# Side-chain replacements in a minibinder against a DUF922 domain-containing protein

The site on this DUF922 domain-containing protein from Sphingomonadaceae posed a mixed chemical problem. An exposed strand offered backbone hydrogen bonds, while leucines and alanines on the strands and a neighboring helix lay among charged arginines and glutamates. A binder had to cover the nonpolar surface while accommodating the polar groups around it. Every structure and binding outcome described here came from computational prediction, and none was measured.

Target sequence: MMSLLGLLTATTVAAGDIGHHHRTTLDHRGAALNVDYRATVSLSTRQMGMAPPTRMGVIRCDWVARVAVHRTLERGDAGEALSRLVDDDLELRGNRSGTCSSARKAIDGELAKRQDEVRVHLASVVERDRAQLLAELETAAGGTHSAH

Starting 70-residue binder: DKVILSKYSSDPDERFMFSFLKLFDNFEYHKKGKRPIKGKQISDDNFEFDATEEEFQSFLSYFLKFFPPQ

Co-folded model of the target and the binder:
Amino acid sequence: MMSLLGLLTATTVAAGDIGHHHRTTLDHRGAALNVDYRATVSLSTRQMGMAPPTRMGVIRCDWVARVAVHRTLERGDAGEALSRLVDDDLELRGNRSGTCSSARKAIDGELAKRQDEVRVHLASVVERDRAQLLAELETAAGGTHSAH
Amino acid sequence: DKVILSKYSSDPDERFMFSFLKLFDNFEYHKKGKRPIKGKQISDDNFEFDATEEEFQSFLSYFLKFFPPQ
Repeated sequence: MMSLLGLLTATTVAAGDIGHHHRTTLDHRGAALNVDYRATVSLSTRQMGMAPPTRMGVIRCDWVARVAVHRTLERGDAGEALSRLVDDDLELRGNRSGTCSSARKAIDGELAKRQDEVRVHLASVVERDRAQLLAELETAAGGTHSAH
Repeated sequence: DKVILSKYSSDPDERFMFSFLKLFDNFEYHKKGKRPIKGKQISDDNFEFDATEEEFQSFLSYFLKFFPPQ
């Protein structure tokens, strides 16, 4: 059993219960390193077409939900953290008839139905970011003369 | 308040942090009860932080816990 710095112990919290988190703990230089990936969804809407008093059939609410994934590092100090954006490529898009105000509940319902897409995306980001995080940690640990 | 992190800082820990941030994407530093701190690269040789010197030193100290120079 090779239990070096490359040994990673992952603890995953189910996305359906707490939302869009992936948490893991690494043993780095003899201390636990907590890594939290969090997907956050930001909804933007744009009302298209003619506003009242015209016919409601020419008014449409276009919406975009942008998904950002942040990685947060904590090391033994519960009150401090380093955070950075690691992905912002996923957008969910749609439209609904009517004004954006009248469509808001329907848009929220559509986003709720699509939460599996966000969860799958988060998992893929976590997998891709693993190599980058390890590179960051190993670069610092291996450098005696210059940052990598 | 503004603090400049210079490539040519006399502090070797600051020079290390500069090189690290140049190589990898920048971080946002969070501390309970304080506003978050993130640097902005303003030239090839400088990052600017919207922070007091004390806040910047806290960031540097915590950064080095994850990424100590060797």

In the starting model, binder E28, H30 and K32 formed backbone hydrogen bonds with target S83, A81 and G79. The binder's second helix placed Y62, F66 and F67 around target L73 and L82, while binder F16, F20 and F24 lay along the target helix. Each variant was built from and compared with the parent, meaning the best design up to that point. All replacements were in the binder.

## 1. F67I

Replacing F67 in the second helix with isoleucine made predicted binding much weaker. The phenyl ring had bridged target strand residue L73 and helix residues E136, L137 and A140, and the variant could not be placed reliably. Isoleucine, though hydrophobic, is shorter and branches near the backbone, so it probably could not span the same space.

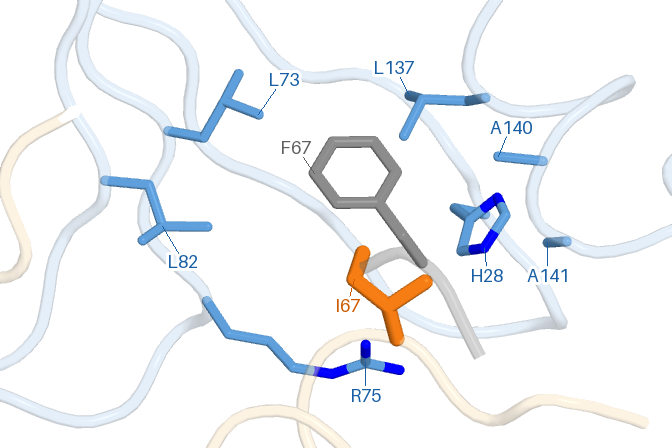
F67I near target L73, L82, L137 and A140, with the old side chain in gray, the new one in orange and target residues in blue. In every panel, a dashed line is a polar contact in that particular model; some don't hold up in repeat predictions, and the text doesn't count them.

## 2. F24W and Y62G

The variant combining F24W in a loop with Y62G in the second helix was predicted to bind worse. Tryptophan kept the contact with target E136 but exchanged T139 for L82 and R84. Glycine only grazed target E80, whereas tyrosine had covered E80, A81 and L82 and hydrogen-bonded to the backbone of R75 and E80.

Binder K65 gained a salt bridge to target E80, but binder F59, F66 and F67 all lost some packing. A loosened second helix was a plausible cause, although the replacements were not tested separately.

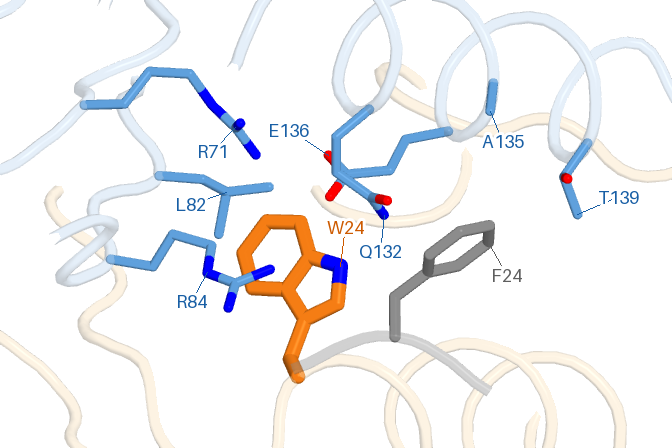
F24W beside target L82, R84, E136 and T139.

## 3. K32Q and F67R

Together, K32Q and F67R had a strongly negative predicted effect. Loop residue K32 had bonded to target G79 through its backbone, which glutamine could in principle also do, yet no dependable complex emerged. A charge in place of the phenyl ring between target L73 and L137 was the likelier cause, though this pair could not establish it.

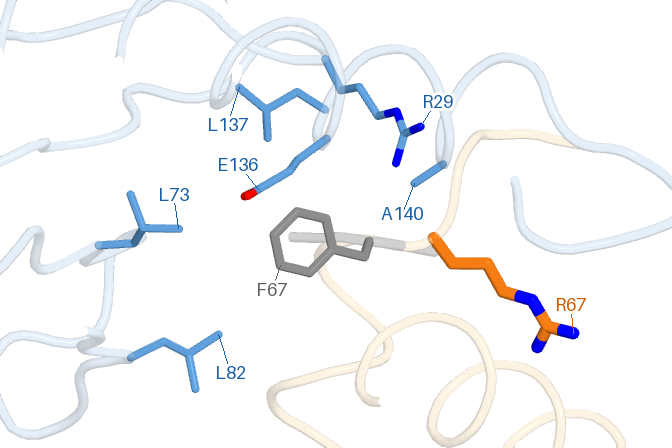
F67R, overlaid on the parent's pose, near target L73, E136, L137 and A140.

## 4. F67V and Q70L

F67V with the C-terminal replacement Q70L was expected to hurt binding severely. Q70 had only skimmed target A140, A141 and H145, whereas F67 had been firmly seated, and the variant's position on the target became uncertain. The result was consistent with F67I, suggesting again that a short, branched side chain could not stand in for the ring.

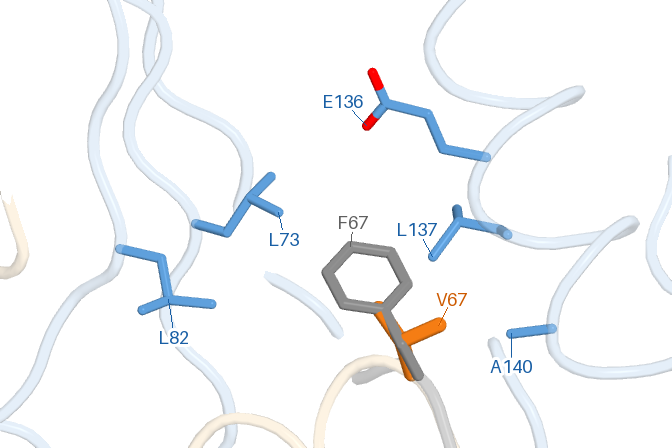
F67V, superimposed on the parent's pose, with target L73, L82, L137 and A140.

## 5. F66Y

Predicted binding was far weaker with F66Y alone. This second-helix phenylalanine had rested against target L33, L73, E74, R75 and L82, and adding a hydroxyl left no convincing bound arrangement. The site may have lacked room for the extra oxygen, or a hydrogen-bond partner to make up for its removal from water.

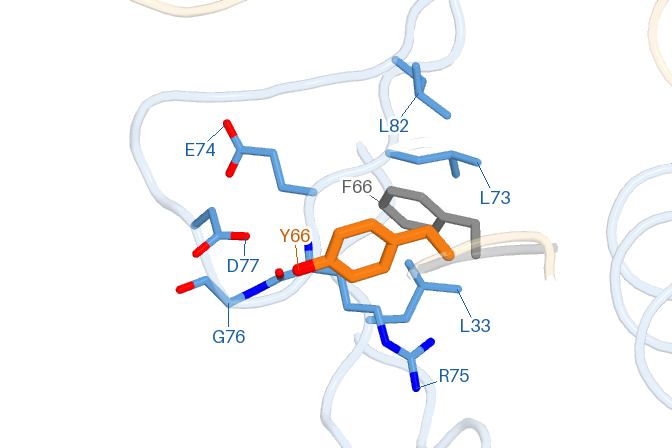
F66Y, laid onto the parent's pose, among target L33, L73, E74, R75 and L82.

## 6. Y62H and Q70N

The predicted effect of Y62H with Q70N was strongly negative. With no reliable placement, the new contacts could not be assessed. Histidine is smaller and more polar than tyrosine and may have covered target E80, A81 and L82 poorly. However, the variant with glycine at position 62 had suffered less, so lost bulk was an incomplete explanation, and the accompanying replacements may have mattered.

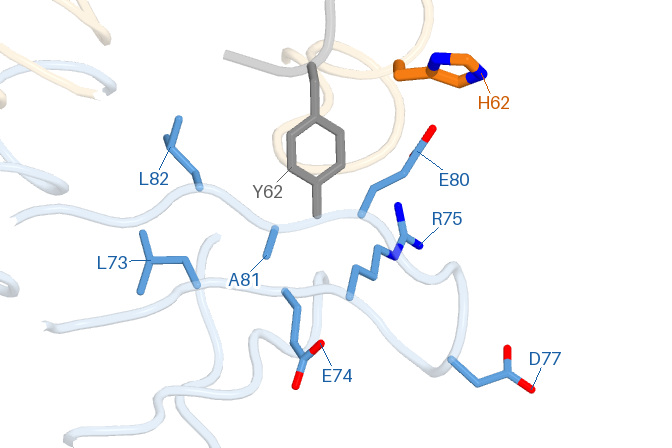
Y62H beside target R75, E80, A81 and L82.

## 7. F24K

The F24K variant was predicted to bind much worse. The loop phenylalanine had lain against target E136 and T139, and with lysine the binder found no well-defined position. Although lysine might have paired with the glutamate, a broad nonpolar face apparently suited this part of the helix better than a flexible, charged chain.

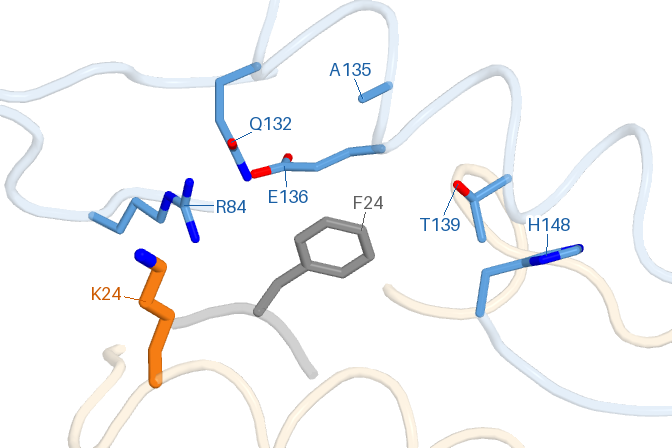
F24K, overlaid on the parent's pose, near target A135, E136 and T139.

## 8. F24L and Y29L

Introducing F24L and Y29L made predicted binding far weaker. In the parent, Y29 on the second strand had hydrogen-bonded to target E80 and leaned on E80 and L82, while binder F24 covered the target helix. The variant gave no trustworthy complex. Leucine retained hydrophobicity but supplied neither a flat ring nor a hydroxyl, and either position could have been responsible.

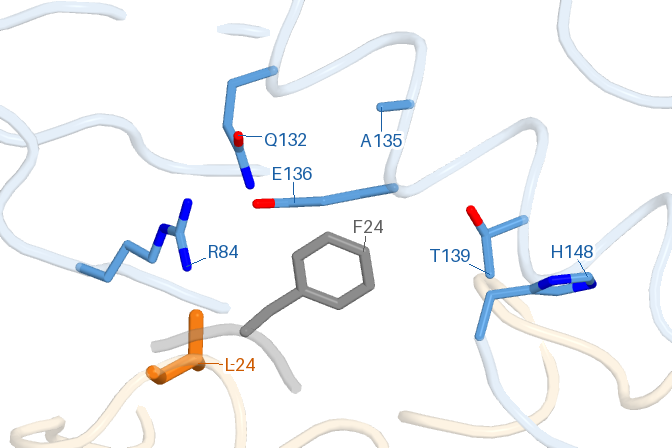
F24L, superimposed on the parent's pose, beside target R84, E136 and T139.

## 9. F66Y and Q70S

Pairing F66Y with Q70S was expected to hurt greatly. The packing of binder F66 around target L73 and L82 again gave way to an uncertain placement. F66Y had done the same by itself, and a small polar residue at the loosely engaged terminus did not rescue it.

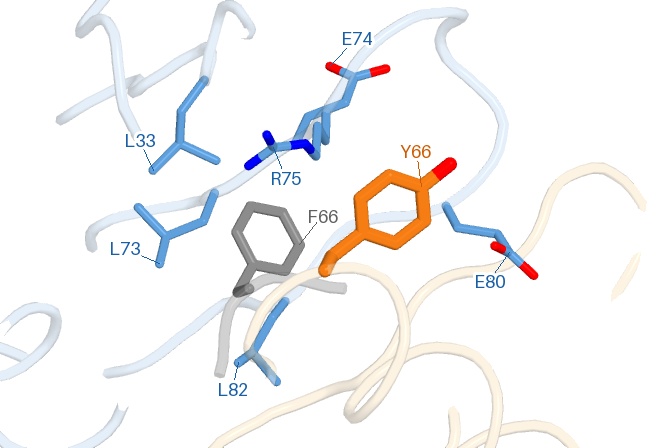
F66Y with target L33, L73, R75 and L82.

## 10. K31Y

K31Y, on the second strand, had a large negative predicted effect. Lysine had lain against target E80, and the tyrosine variant could not be positioned with confidence. A flexible, positive side chain may have suited this acidic neighbor better than a bulky ring, but the modest original contact did not explain the size of the loss.

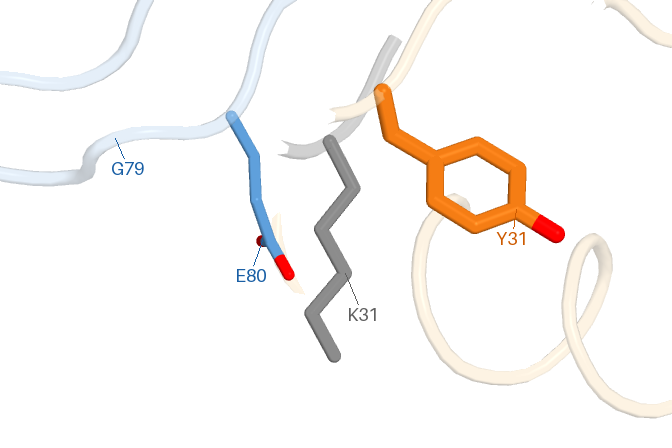
K31Y next to target G79 and E80.

## 11. F27Y

With F27Y, in the loop before the second strand, predicted binding was stronger. The ring kept its contacts with target L82 and R84, added packing against L73, S83 and E136, and now hydrogen-bonded to R71 and E136. Unlike at position 66, the added hydroxyl apparently found polar partners, linking a target strand to the helix. This variant replaced the starting design as the parent.

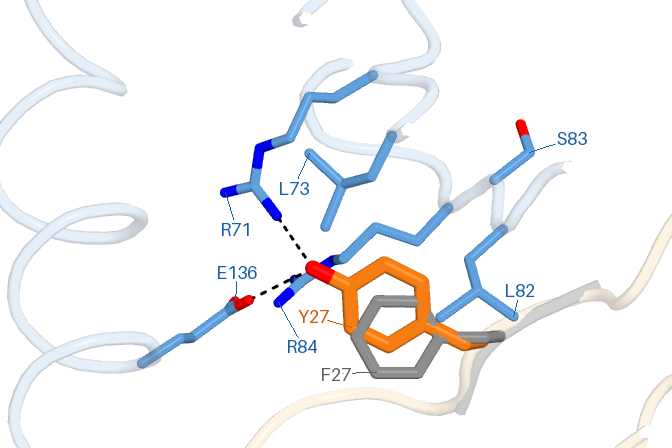
F27Y among target R71, L82, R84 and E136.

## 12. F16H and F66V

The variant carrying F16H in the first helix and F66V in the second was predicted to bind better. Histidine maintained the contact with target A140, which binder F20 now also reached. Valine retained target L73 and L82 while giving up L33, E74 and R75.

Position 66 therefore did not require an aromatic ring. A compact side chain may have let the helices settle more closely, although neither replacement could be credited alone. Both were carried forward.

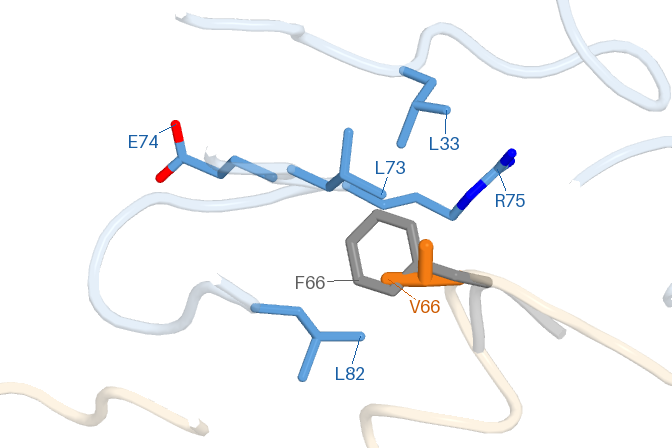
F66V near target L33, L73, R75 and L82.

## 13. F24S and Y62K

Predicted binding became much weaker with F24S and Y62K. The binder adopted a different orientation, in which neither new residue held a consistent contact with the target. Removing aromatic cover from both the target helix (E136, T139) and strand (E80 to L82) probably undermined the original arrangement. The parent was retained.

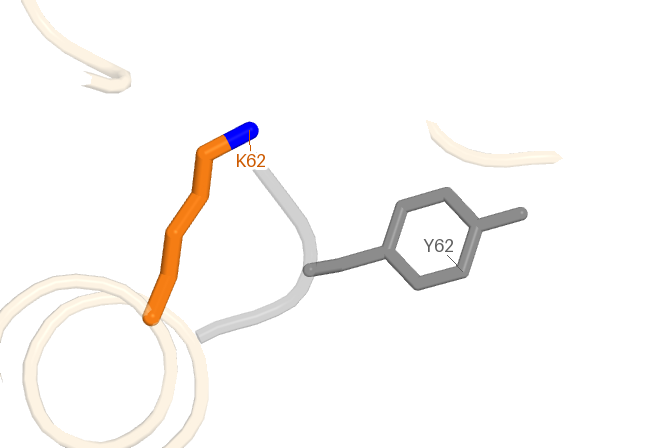
Y62K, with the parent binder laid onto the new pose and no target residue near enough to draw.

## 14. D25P and P68V

The loop replacements D25P and P68V were together expected to help. In the parent, D25 only brushed target R84, whereas P25 made a backbone hydrogen bond to it, as D25 had in the starting design. Position 68 remained peripheral, its faint contacts with target H28, R29, A140 and A141 narrowing to A140.

Elsewhere, binder H16 gained a hydrogen bond to the backbone of target A140, the backbone of binder V66 bonded to target R75, and binder P69 settled against target H28. Stiffening one loop and freeing the other may have improved the fit, but their contributions were not separated. This variant became the parent.

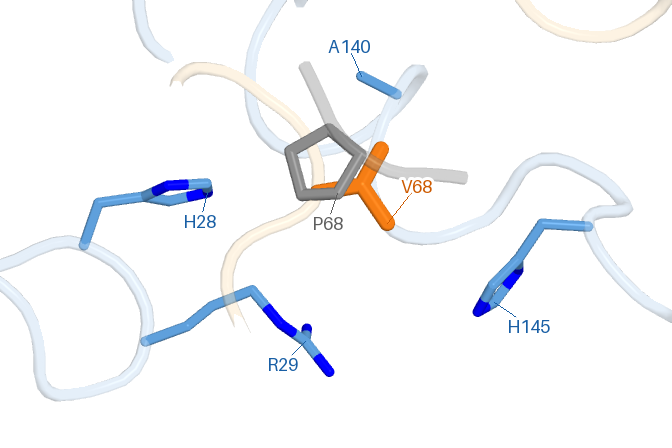
P68V near target H28, R29, A140 and H145.

## 15. K32R and K65G

K32R with K65G left predicted binding essentially unchanged. Both positions kept their backbone hydrogen bonds, to target G79 and R75 respectively, but lost their packing on those residues. Binder V66 lost its bond to target R75 and reached L33, while the backbone of binder F67 bonded to target H28. Positions 32 and 65 thus seemed to act mainly through the main chain. Neither replacement was kept.

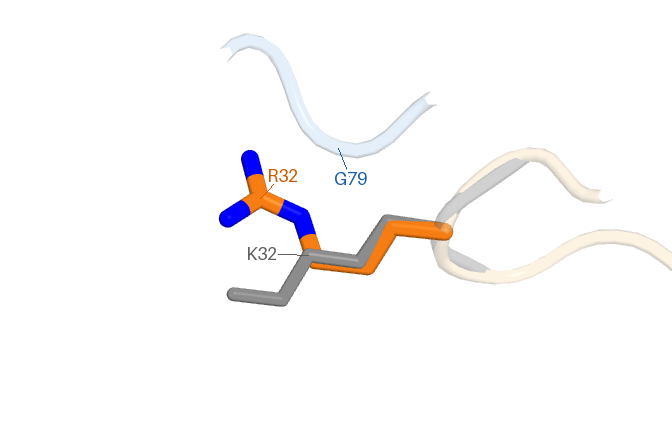
K32R beside target G79.

## 16. H30Q and Y62F

The predicted effect of H30Q with Y62F was about neutral. Glutamine preserved the strand's backbone pairing with target A81. Phenylalanine lost the hydrogen bonds to the backbone of target R75 and E80, but still covered E80, A81 and L82 and also touched E74. This suggested that the ring mattered more than the hydroxyl at position 62. The parent stayed the same.

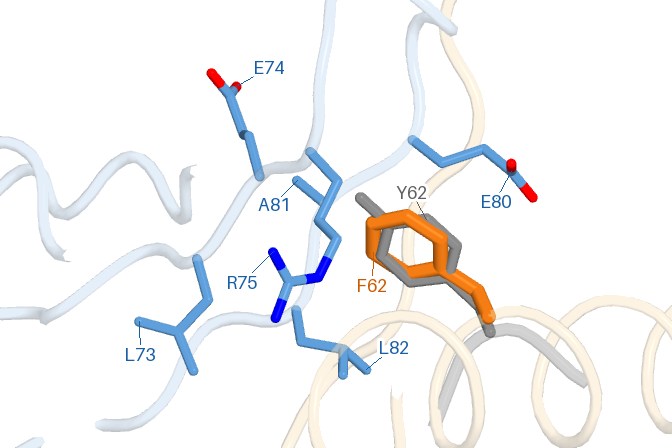
Y62F with target E74, E80, A81 and L82.

## 17. F24D

The F24D variant was predicted to bind far worse. The ring that had covered target E136 and T139 was gone, and no credible complex was obtained. Repulsion from target E136 may have contributed, but lysine had also fared badly here, so lost nonpolar packing was the more general explanation.

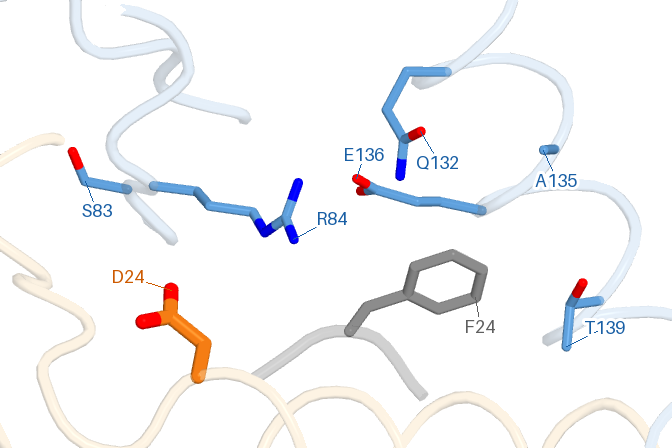
F24D, overlaid on the parent's pose, near target R84, E136 and T139.

## The best design and the target's preferences

Variant 14 was the best overall. It carried F16H, D25P, F27Y, F66V and P68V, had a confidently modelled interface, and was predicted to bind far better than the starting design.

Final sequence: DKVILSKYSSDPDERHMFSFLKLFPNYEYHKKGKRPIKGKQISDDNFEFDATEEEFQSFLSYFLKVFVPQ

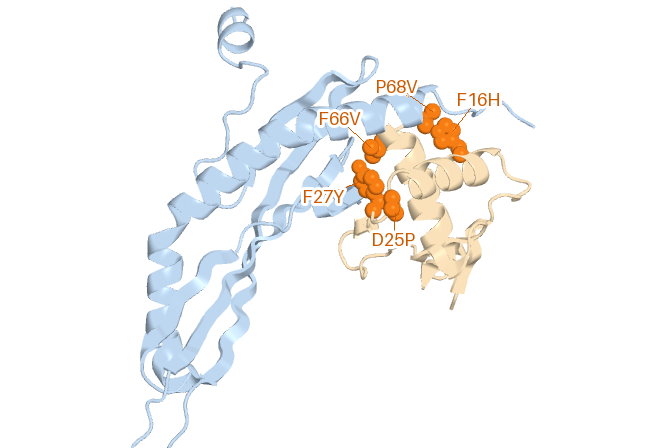
The final complex, with the target in pale blue, the binder in pale orange and side chains that differ from the start as orange spheres.

The predictions favored a binder that paired its backbone at positions 28, 30 and 32 with target S83, A81 and G79, and enclosed target L73 and L82 with nonpolar side chains. They favored phenylalanine at binder position 67 between the target strand and helix, an aromatic face at 24 against target E136 and T139, and tyrosine or phenylalanine at 62. Tyrosine at 27, hydrogen-bonded to target R71 and E136, gave the only predicted gain traced to a single replacement. Valine at 66 with histidine at 16, and proline at 25 with valine at 68, were favored as pairs. Binder Y29 and K31 were best left in place beside target E80, while positions 30, 32 and 65 tolerated the replacements tried.

The predictions disfavored short branched or charged residues at binder position 67, either charge at 24, and tyrosine at 31 or 66. Variants with glycine, histidine or lysine at 62 also fared poorly, though each carried a second replacement. An added hydroxyl was expected to help only where the model showed polar target groups ready to receive it.